The target was AMSH-like ubiquitin thioesterase 2 from Arabidopsis thaliana.

Target sequence: MVTLSSPSPSLSCVENVTCKSSHVSRVLISGTDNINHGESSEAKILRDVHISERLLEDFTELARENTEKDLETCGTLAAFLERGIFYVTTLIIPKQESTSNSCQAMNEVEVFSIQNERELYPVGWIHTHPSQGCFMSSVDLHTHYSYQVMVPEAFAIVVAPTDSSKSYGIFKLTDPGGMEVLRGCSETGFHPHKEPEDGNPVYEHCSNVYKNSNLRFEIFDLR

Starting nanobody, numbered sequentially along its chain: DVQLVESGGGLVQAGGSLRLSCAASGFTFSFSLMYWGRQAPGKGREWVSGIWWIGNMTAYASSVKGRFTISRDNAKNTLYLQMNNLKPEDTALYYCAKFRFGSNSPIYWGQGTQVTVSS

The two are predicted to dock like this:
């Protein structure tokens, strides 16, 4: 079933306000403002990604029932590319099976059909940690690899409402370090990953994601 | 059962070309992320190129960009890799792979086809 939350953001044509650069701000993680922004060991130029200012709030509300039961919720983020910028316009909540520390999407064919019909890039995903901190587990890193191998700008949003220091984070695998570690890893389940050869961590905060107050998005709740 | 069967490998001189094929069955090919990987003797697996389900969204490792072209024919359930201007360092076992996008599920990959590039 596809359900738009109320009063969730309407379909993409609702706002008639012009998009201005003054409504765009870089997403910074709490307490980490002095990390070298945009730098990676490969020094690739990543295209900017814009998300709606309402994305986190709306996703948190869609996940409320599960969060109250200590169950994770997950969703896929899809974007179109225009003049060198990814605009995240679509949140898809797949049918899923959840535990307190995992979330498994089911029947990905429906997700892919929506993305194909709209010719959207699957640039990221979002999930909750109802009672855990704001971090990427070993299982999350493997999931993220499938996005980032195709889209270097791919990102993962972790929403951790009970983390007293940081209620959400936006992460990517380090490139090439973290990407190489995950490419070479065939283990399943929760497990440690070895450190990259270059001394960088396996994953890091994204520096190319921006909130855009004029950006609207659609929600496909397939649960 | 998922099956991926590669073909088209062989011996070729540097500067030459080969076209690899991967026949797929046992899953909905037209909705799958497919990629080519390679493994040289004594080395780890290297991702070479990937193609999304609609075929117009492709990605390449920097070492092959501009020389290799990935494509798919969803009507024939076949993945292709056109390799031009081959170099000795392209010598490897080439395999196609399918994995469940957005999941931590295991990668399914074929047995591979050998490409040997002589100087």

All structures and binding outcomes here were computed by a prediction model, and none was measured experimentally.

The first variant was F101L, in CDR3, where the binder's Phe101 rested against target Phe112, Pro122, Ser146 and Tyr147. Predicted affinity rose slightly, making this the incumbent, the design on which further changes were built. Leucine kept only the contacts with Pro122 and Tyr147, and binder Arg100 lost a hydrogen bond to the backbone of target Ala105. The aromatic ring seemed dispensable, but the contacts did not explain the gain.

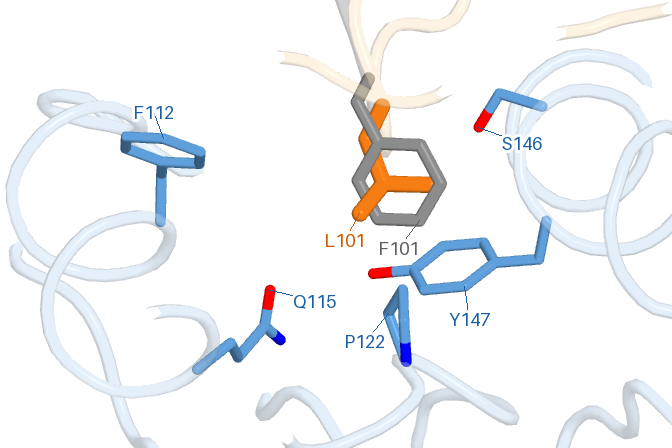
F101L, with the old side chain gray, the new one orange, and target Phe112, Gln115, Pro122, Ser146 and Tyr147 blue. Throughout, dashed lines are the polar contacts of just the one model drawn; some don't hold up in repeat predictions, and the text doesn't count them.

L33P+I54N altered Leu33 in CDR1, which grazed target Ser146 and Met150, and Ile54 in CDR2, which lay against target Asn116. The pair was predicted to strengthen binding and was carried forward. Pro33 had no steady contact, while Asn54 formed a hydrogen bond with Asn116, and binder Tyr35 reached target Val149 and Met150. Pairing two amides may have helped, as may stiffening CDR1 with proline, but their effects could not be separated.

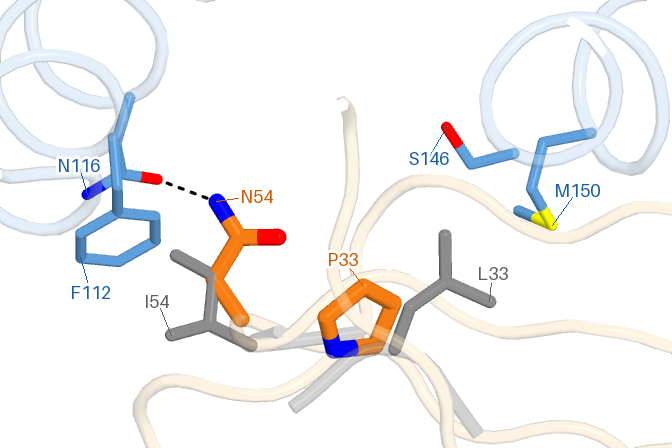
L33P+I54N beside target Phe112, Asn116, Ser146 and Met150.

W53V replaced a CDR2 tryptophan that touched target Phe112. Predicted affinity was about the same, and the incumbent stayed. Valine still touched Phe112, and the binder shifted, gaining CDR1 contacts with target Val109, Phe112 and Ser113 while losing others with Tyr145 and Val149. These may have cancelled out.

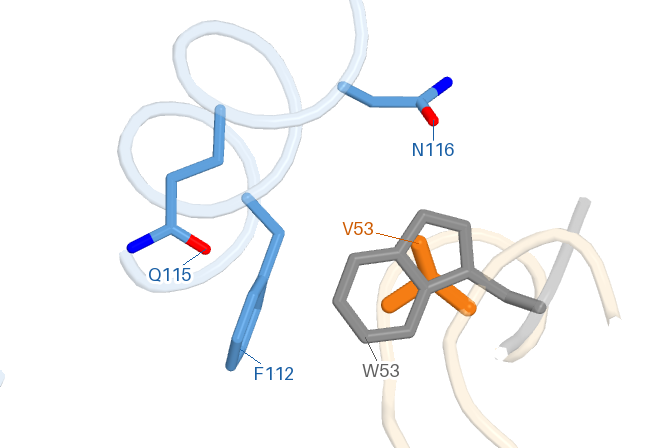
W53V near target Phe112, Gln115 and Asn116.

Next came T28A+N104G+I107H. Thr28 in CDR1 had no steady partner, while in CDR3 Asn104 touched target Val139 and Ile107 touched target Tyr145 and Arg183. Predicted affinity was higher, and this variant became the incumbent. In a shifted pose, Ala28 met target Val109, the Gly104 backbone hydrogen-bonded to target Thr143, and His107 did so to target Ser146. Binder Tyr35 also bonded to the Ser146 backbone. Glycine's flexibility and histidine's polar ring may have suited this arrangement, though no single change could be credited.

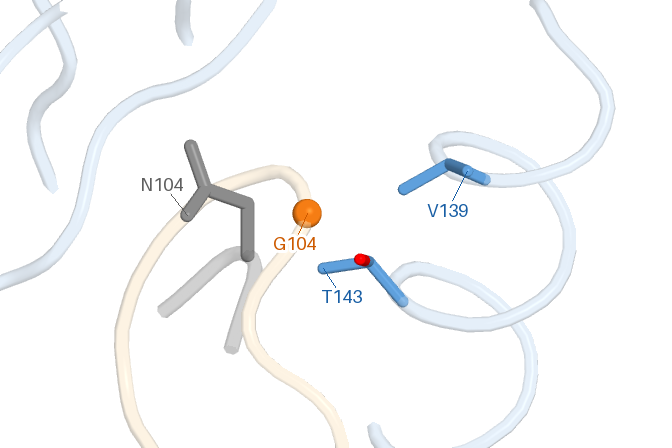
N104G with target Val139 and Thr143, the old binder superimposed on the new pose.

W53V was then tried on this incumbent, in which Trp53 spanned target Phe112, Gln115 and Asn116. Predicted affinity fell, so tryptophan was retained. Valine reached only Asn116, and binder Trp52 lost target Met150. The indole ring covered more of the target helix in this pose, which probably explained why a previously neutral change now carried a cost.

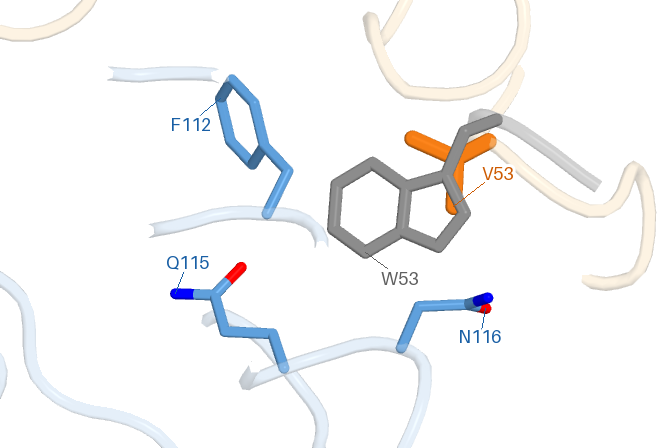
W53V alongside target Phe112, Gln115 and Asn116.

W52L changed the neighboring CDR2 tryptophan, which sat against target Pro122 and Met150. It left predicted affinity essentially level and was not adopted. Leucine kept both contacts, suggesting that a smaller hydrophobic side chain could serve this nonpolar patch about as well.

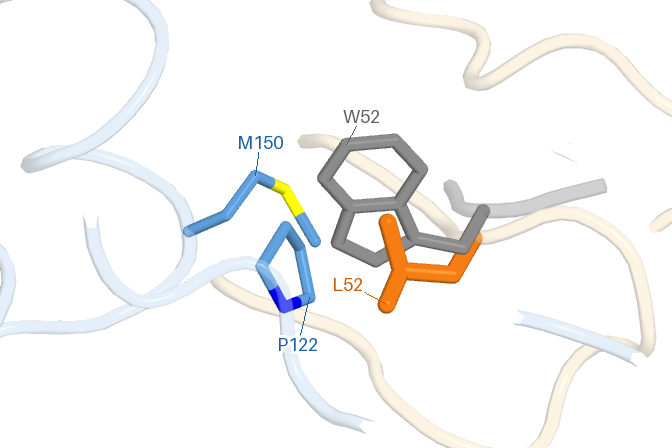
W52L with target Pro122 and Met150.

G104F replaced the CDR3 glycine whose backbone bonded to target Thr143. Predicted affinity was far lower, and glycine stayed. Phenylalanine touched target Val139, His142, Glu187, Thr188 and His191, but the Thr143 bond disappeared and binder Tyr35 lost its hold on target Ser146 and Met150. The bulky ring probably disturbed the loop and the interactions around it. A residue can gain contacts while the interface as a whole suffers.

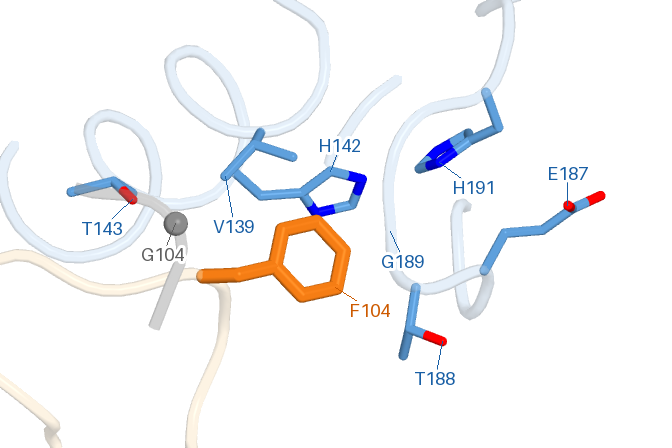
G104F among target residues including Val139, His142, Thr143, Glu187, Thr188 and His191.

W53L put leucine in place of the tryptophan lying across target Phe112, Gln115 and Asn116. This was predicted to weaken binding and was set aside. Leucine held Phe112 and Asn116 but missed Gln115, and the salt bridge from binder Glu46 to target Arg183 was lost. Like valine, it appeared too small to replace the broad indole in this pose.

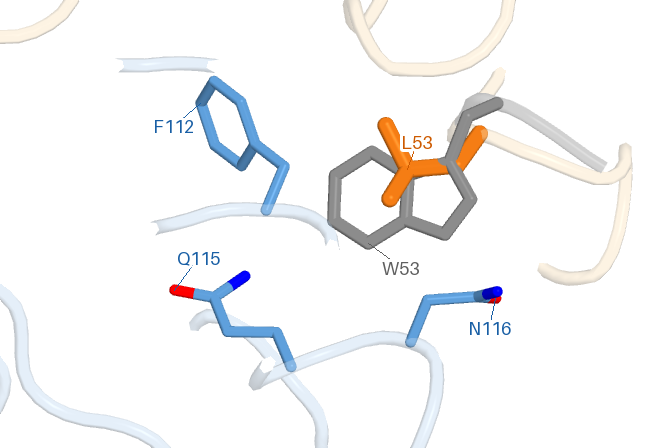
W53L next to target Phe112, Gln115 and Asn116.

F31L+W53L+M57L combined that change with two others. Phe31 in CDR1 touched target Val109 and Ser113, and Met57 in CDR2 touched target Tyr121 and Pro122. Predicted affinity hardly moved, leaving the incumbent in place. Leu31 kept the same partners, Leu53 again missed target Gln115, and Leu57 exchanged target Tyr121 for Met150. Since W53L alone had been unfavorable, one or both of its companions presumably compensated.

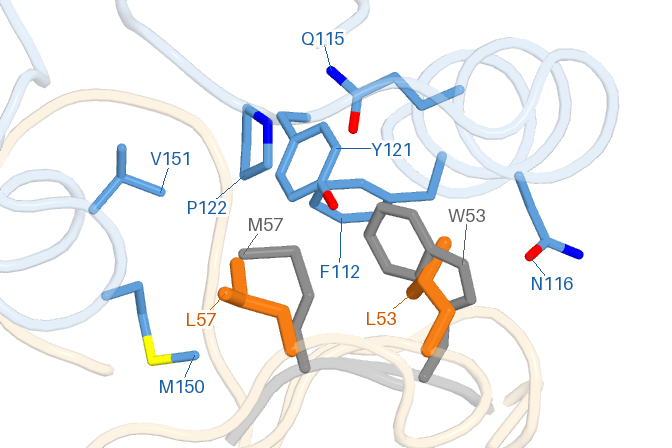
W53L+M57L with target Phe112, Gln115, Asn116, Tyr121, Pro122, Met150 and Val151.

K98A+F99I+R100N rewrote a stretch of CDR3. Lys98 formed a salt bridge with target Glu108, Phe99 nestled against target Phe112, Ser146 and Tyr147, and Arg100 hydrogen-bonded to target Gln104. Predicted affinity fell sharply, and the variant was dropped. The binder could not be placed reliably, so no new contacts could be read. Removing two positive charges and an aromatic ring together probably stripped away important anchoring, though each one's share was unknown.

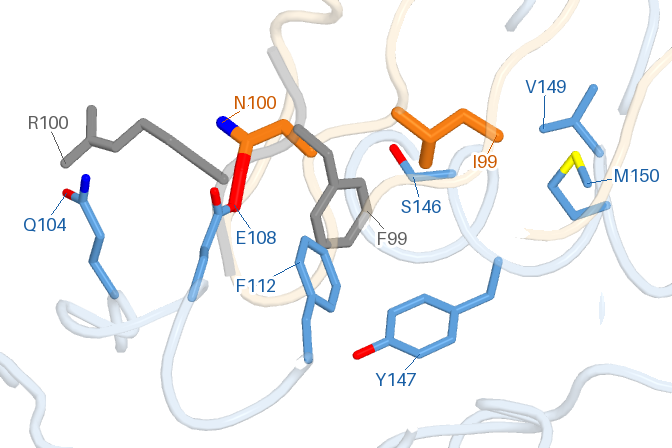
F99I+R100N with target residues including Gln104, Glu108, Phe112, Ser146 and Tyr147.

In M57L+L101K, the old methionine touched target Tyr121 and Pro122. Leu101 by now sat among target Thr76, Pro94, Ala105, Glu108, Val111 and Phe112, with its backbone bonded to Ala105 and Glu108. The pair was predicted to weaken binding greatly, and the incumbent stood. No trustworthy pose emerged. Burying a charged lysine in a largely nonpolar pocket was a plausible cause, even with Glu108 nearby, but this variant alone could not establish it.

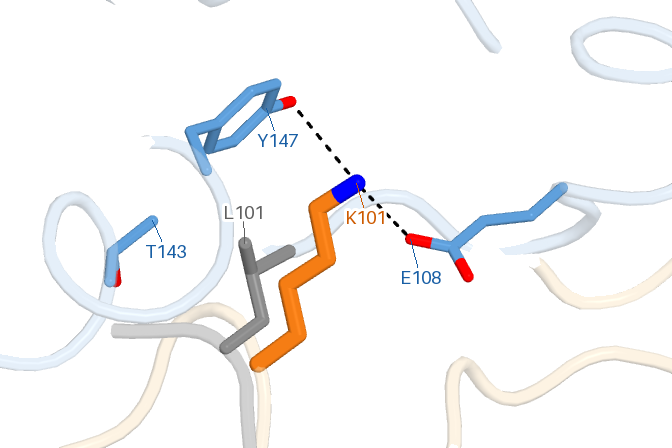
L101K with target Glu108, Thr143 and Tyr147, the old binder overlaid on the new pose.

M57L was also tested alone, replacing the methionine beside target Tyr121 and Pro122. Predicted affinity rose, and the change joined the incumbent. Leucine kept both partners and added target Met150 and Val151, although binder Gly104 lost its bond to target Thr143. The branched side chain seemed to fit this hydrophobic patch more fully. The result also pointed to lysine as the liability in the preceding pair.

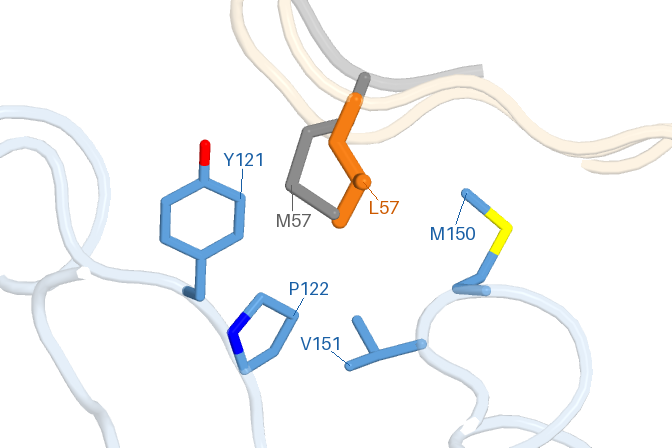
M57L amid target Tyr121, Pro122, Met150 and Val151.

N54H changed a CDR2 asparagine that now only brushed target Asn116. Predicted affinity was lower, so asparagine remained. Histidine pressed against Asn116 and hydrogen-bonded to it through both backbone and side chain, but binder Ala28 lost target Val109 and binder Leu57 lost target Met150. The local polar gains may have come at the expense of hydrophobic packing elsewhere.

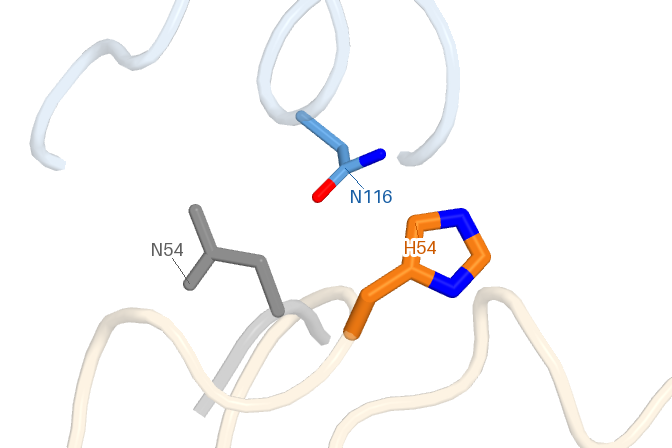
N54H beside target Asn116.

F31L+W53L+H107L involved all three CDRs. Phe31 touched target Val109 and Ser113, Trp53 covered target Gln115, Asn116, Leu120 and Pro122, and His107 hydrogen-bonded to target Ser146. Predicted affinity fell, and the changes were discarded. Leu31 preserved its contacts, Leu53 touched only target Phe112 and Asn116, and Leu107 found no steady partner. Losing the indole and the hydrogen bond could both have contributed.

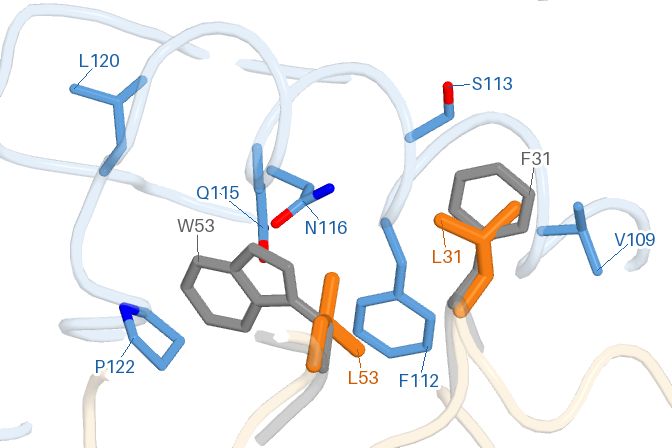
F31L+W53L with target Val109, Phe112, Ser113, Gln115, Asn116, Leu120 and Pro122.

L101K+H107Q replaced the leucine lodged among target Pro94, Ala105, Glu108, Val111 and Phe112, along with the histidine bonded to target Ser146. Predicted affinity was much lower, and the incumbent was kept. The modelled placement was too uncertain to interpret. Both variants containing Lys101 had fared very poorly, consistent with a pocket that disfavored a buried charge, although a cost from Gln107 could not be excluded.

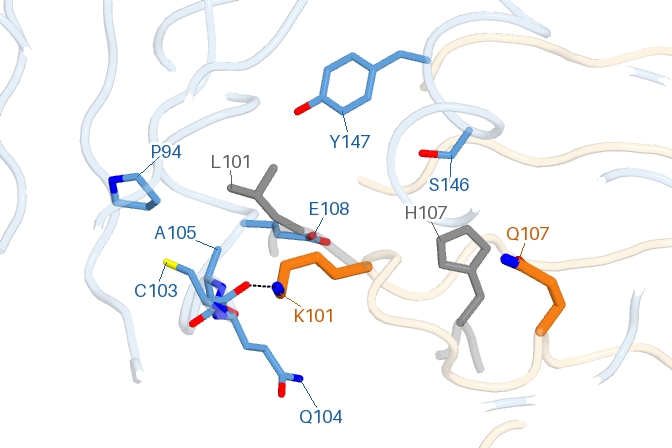
L101K+H107Q with target residues including Pro94, Ala105, Glu108, Ser146 and Tyr147.

The best design overall carried T28A+L33P+I54N+M57L+F101L+N104G+I107H. Its predicted affinity was far higher than that of the starting nanobody, and its interface was modelled with confidence.

Final sequence: DVQLVESGGGLVQAGGSLRLSCAASGFAFSFSPMYWGRQAPGKGREWVSGIWWNGNLTAYASSVKGRFTISRDNAKNTLYLQMNNLKPEDTALYYCAKFRLGSGSPHYWGQGTQVTVSS

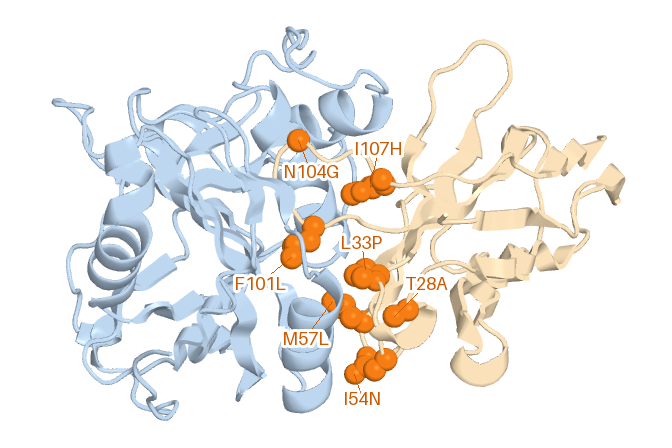
The whole final complex, with the target pale blue, the binder pale orange and the side chains that differ from the start as orange spheres.

Taken together, the predictions favored a binder anchored through CDR3, with leucine at 101 in the pocket lined by target Pro94, Ala105, Val111 and Phe112. They also favored keeping, as a group, a positive Lys98 by target Glu108, an aromatic Phe99 by target Phe112 and Tyr147, and Arg100 as a hydrogen-bond donor to target Gln104. A small residue at 104 and a polar histidine at 107, facing target Ser146, belonged to the preferred arrangement, although they arrived together with Ala28.

In CDR2, the predictions favored a broad tryptophan at 53 against target Gln115 and Asn116, a modest polar asparagine at 54, and leucine at 57 on the patch formed by target Tyr121, Pro122, Met150 and Val151. Position 52 accepted either tryptophan or leucine. CDR1 added nonpolar contacts around target Val109 and Phe112, while its Tyr35 held target Ser146. The changes to avoid, by these predictions, were lysine at 101, a bulky ring at 104, smaller aliphatic residues at 53 in the final pose, histidine at 54, and stripping the charges and the ring from positions 98 to 100 at once.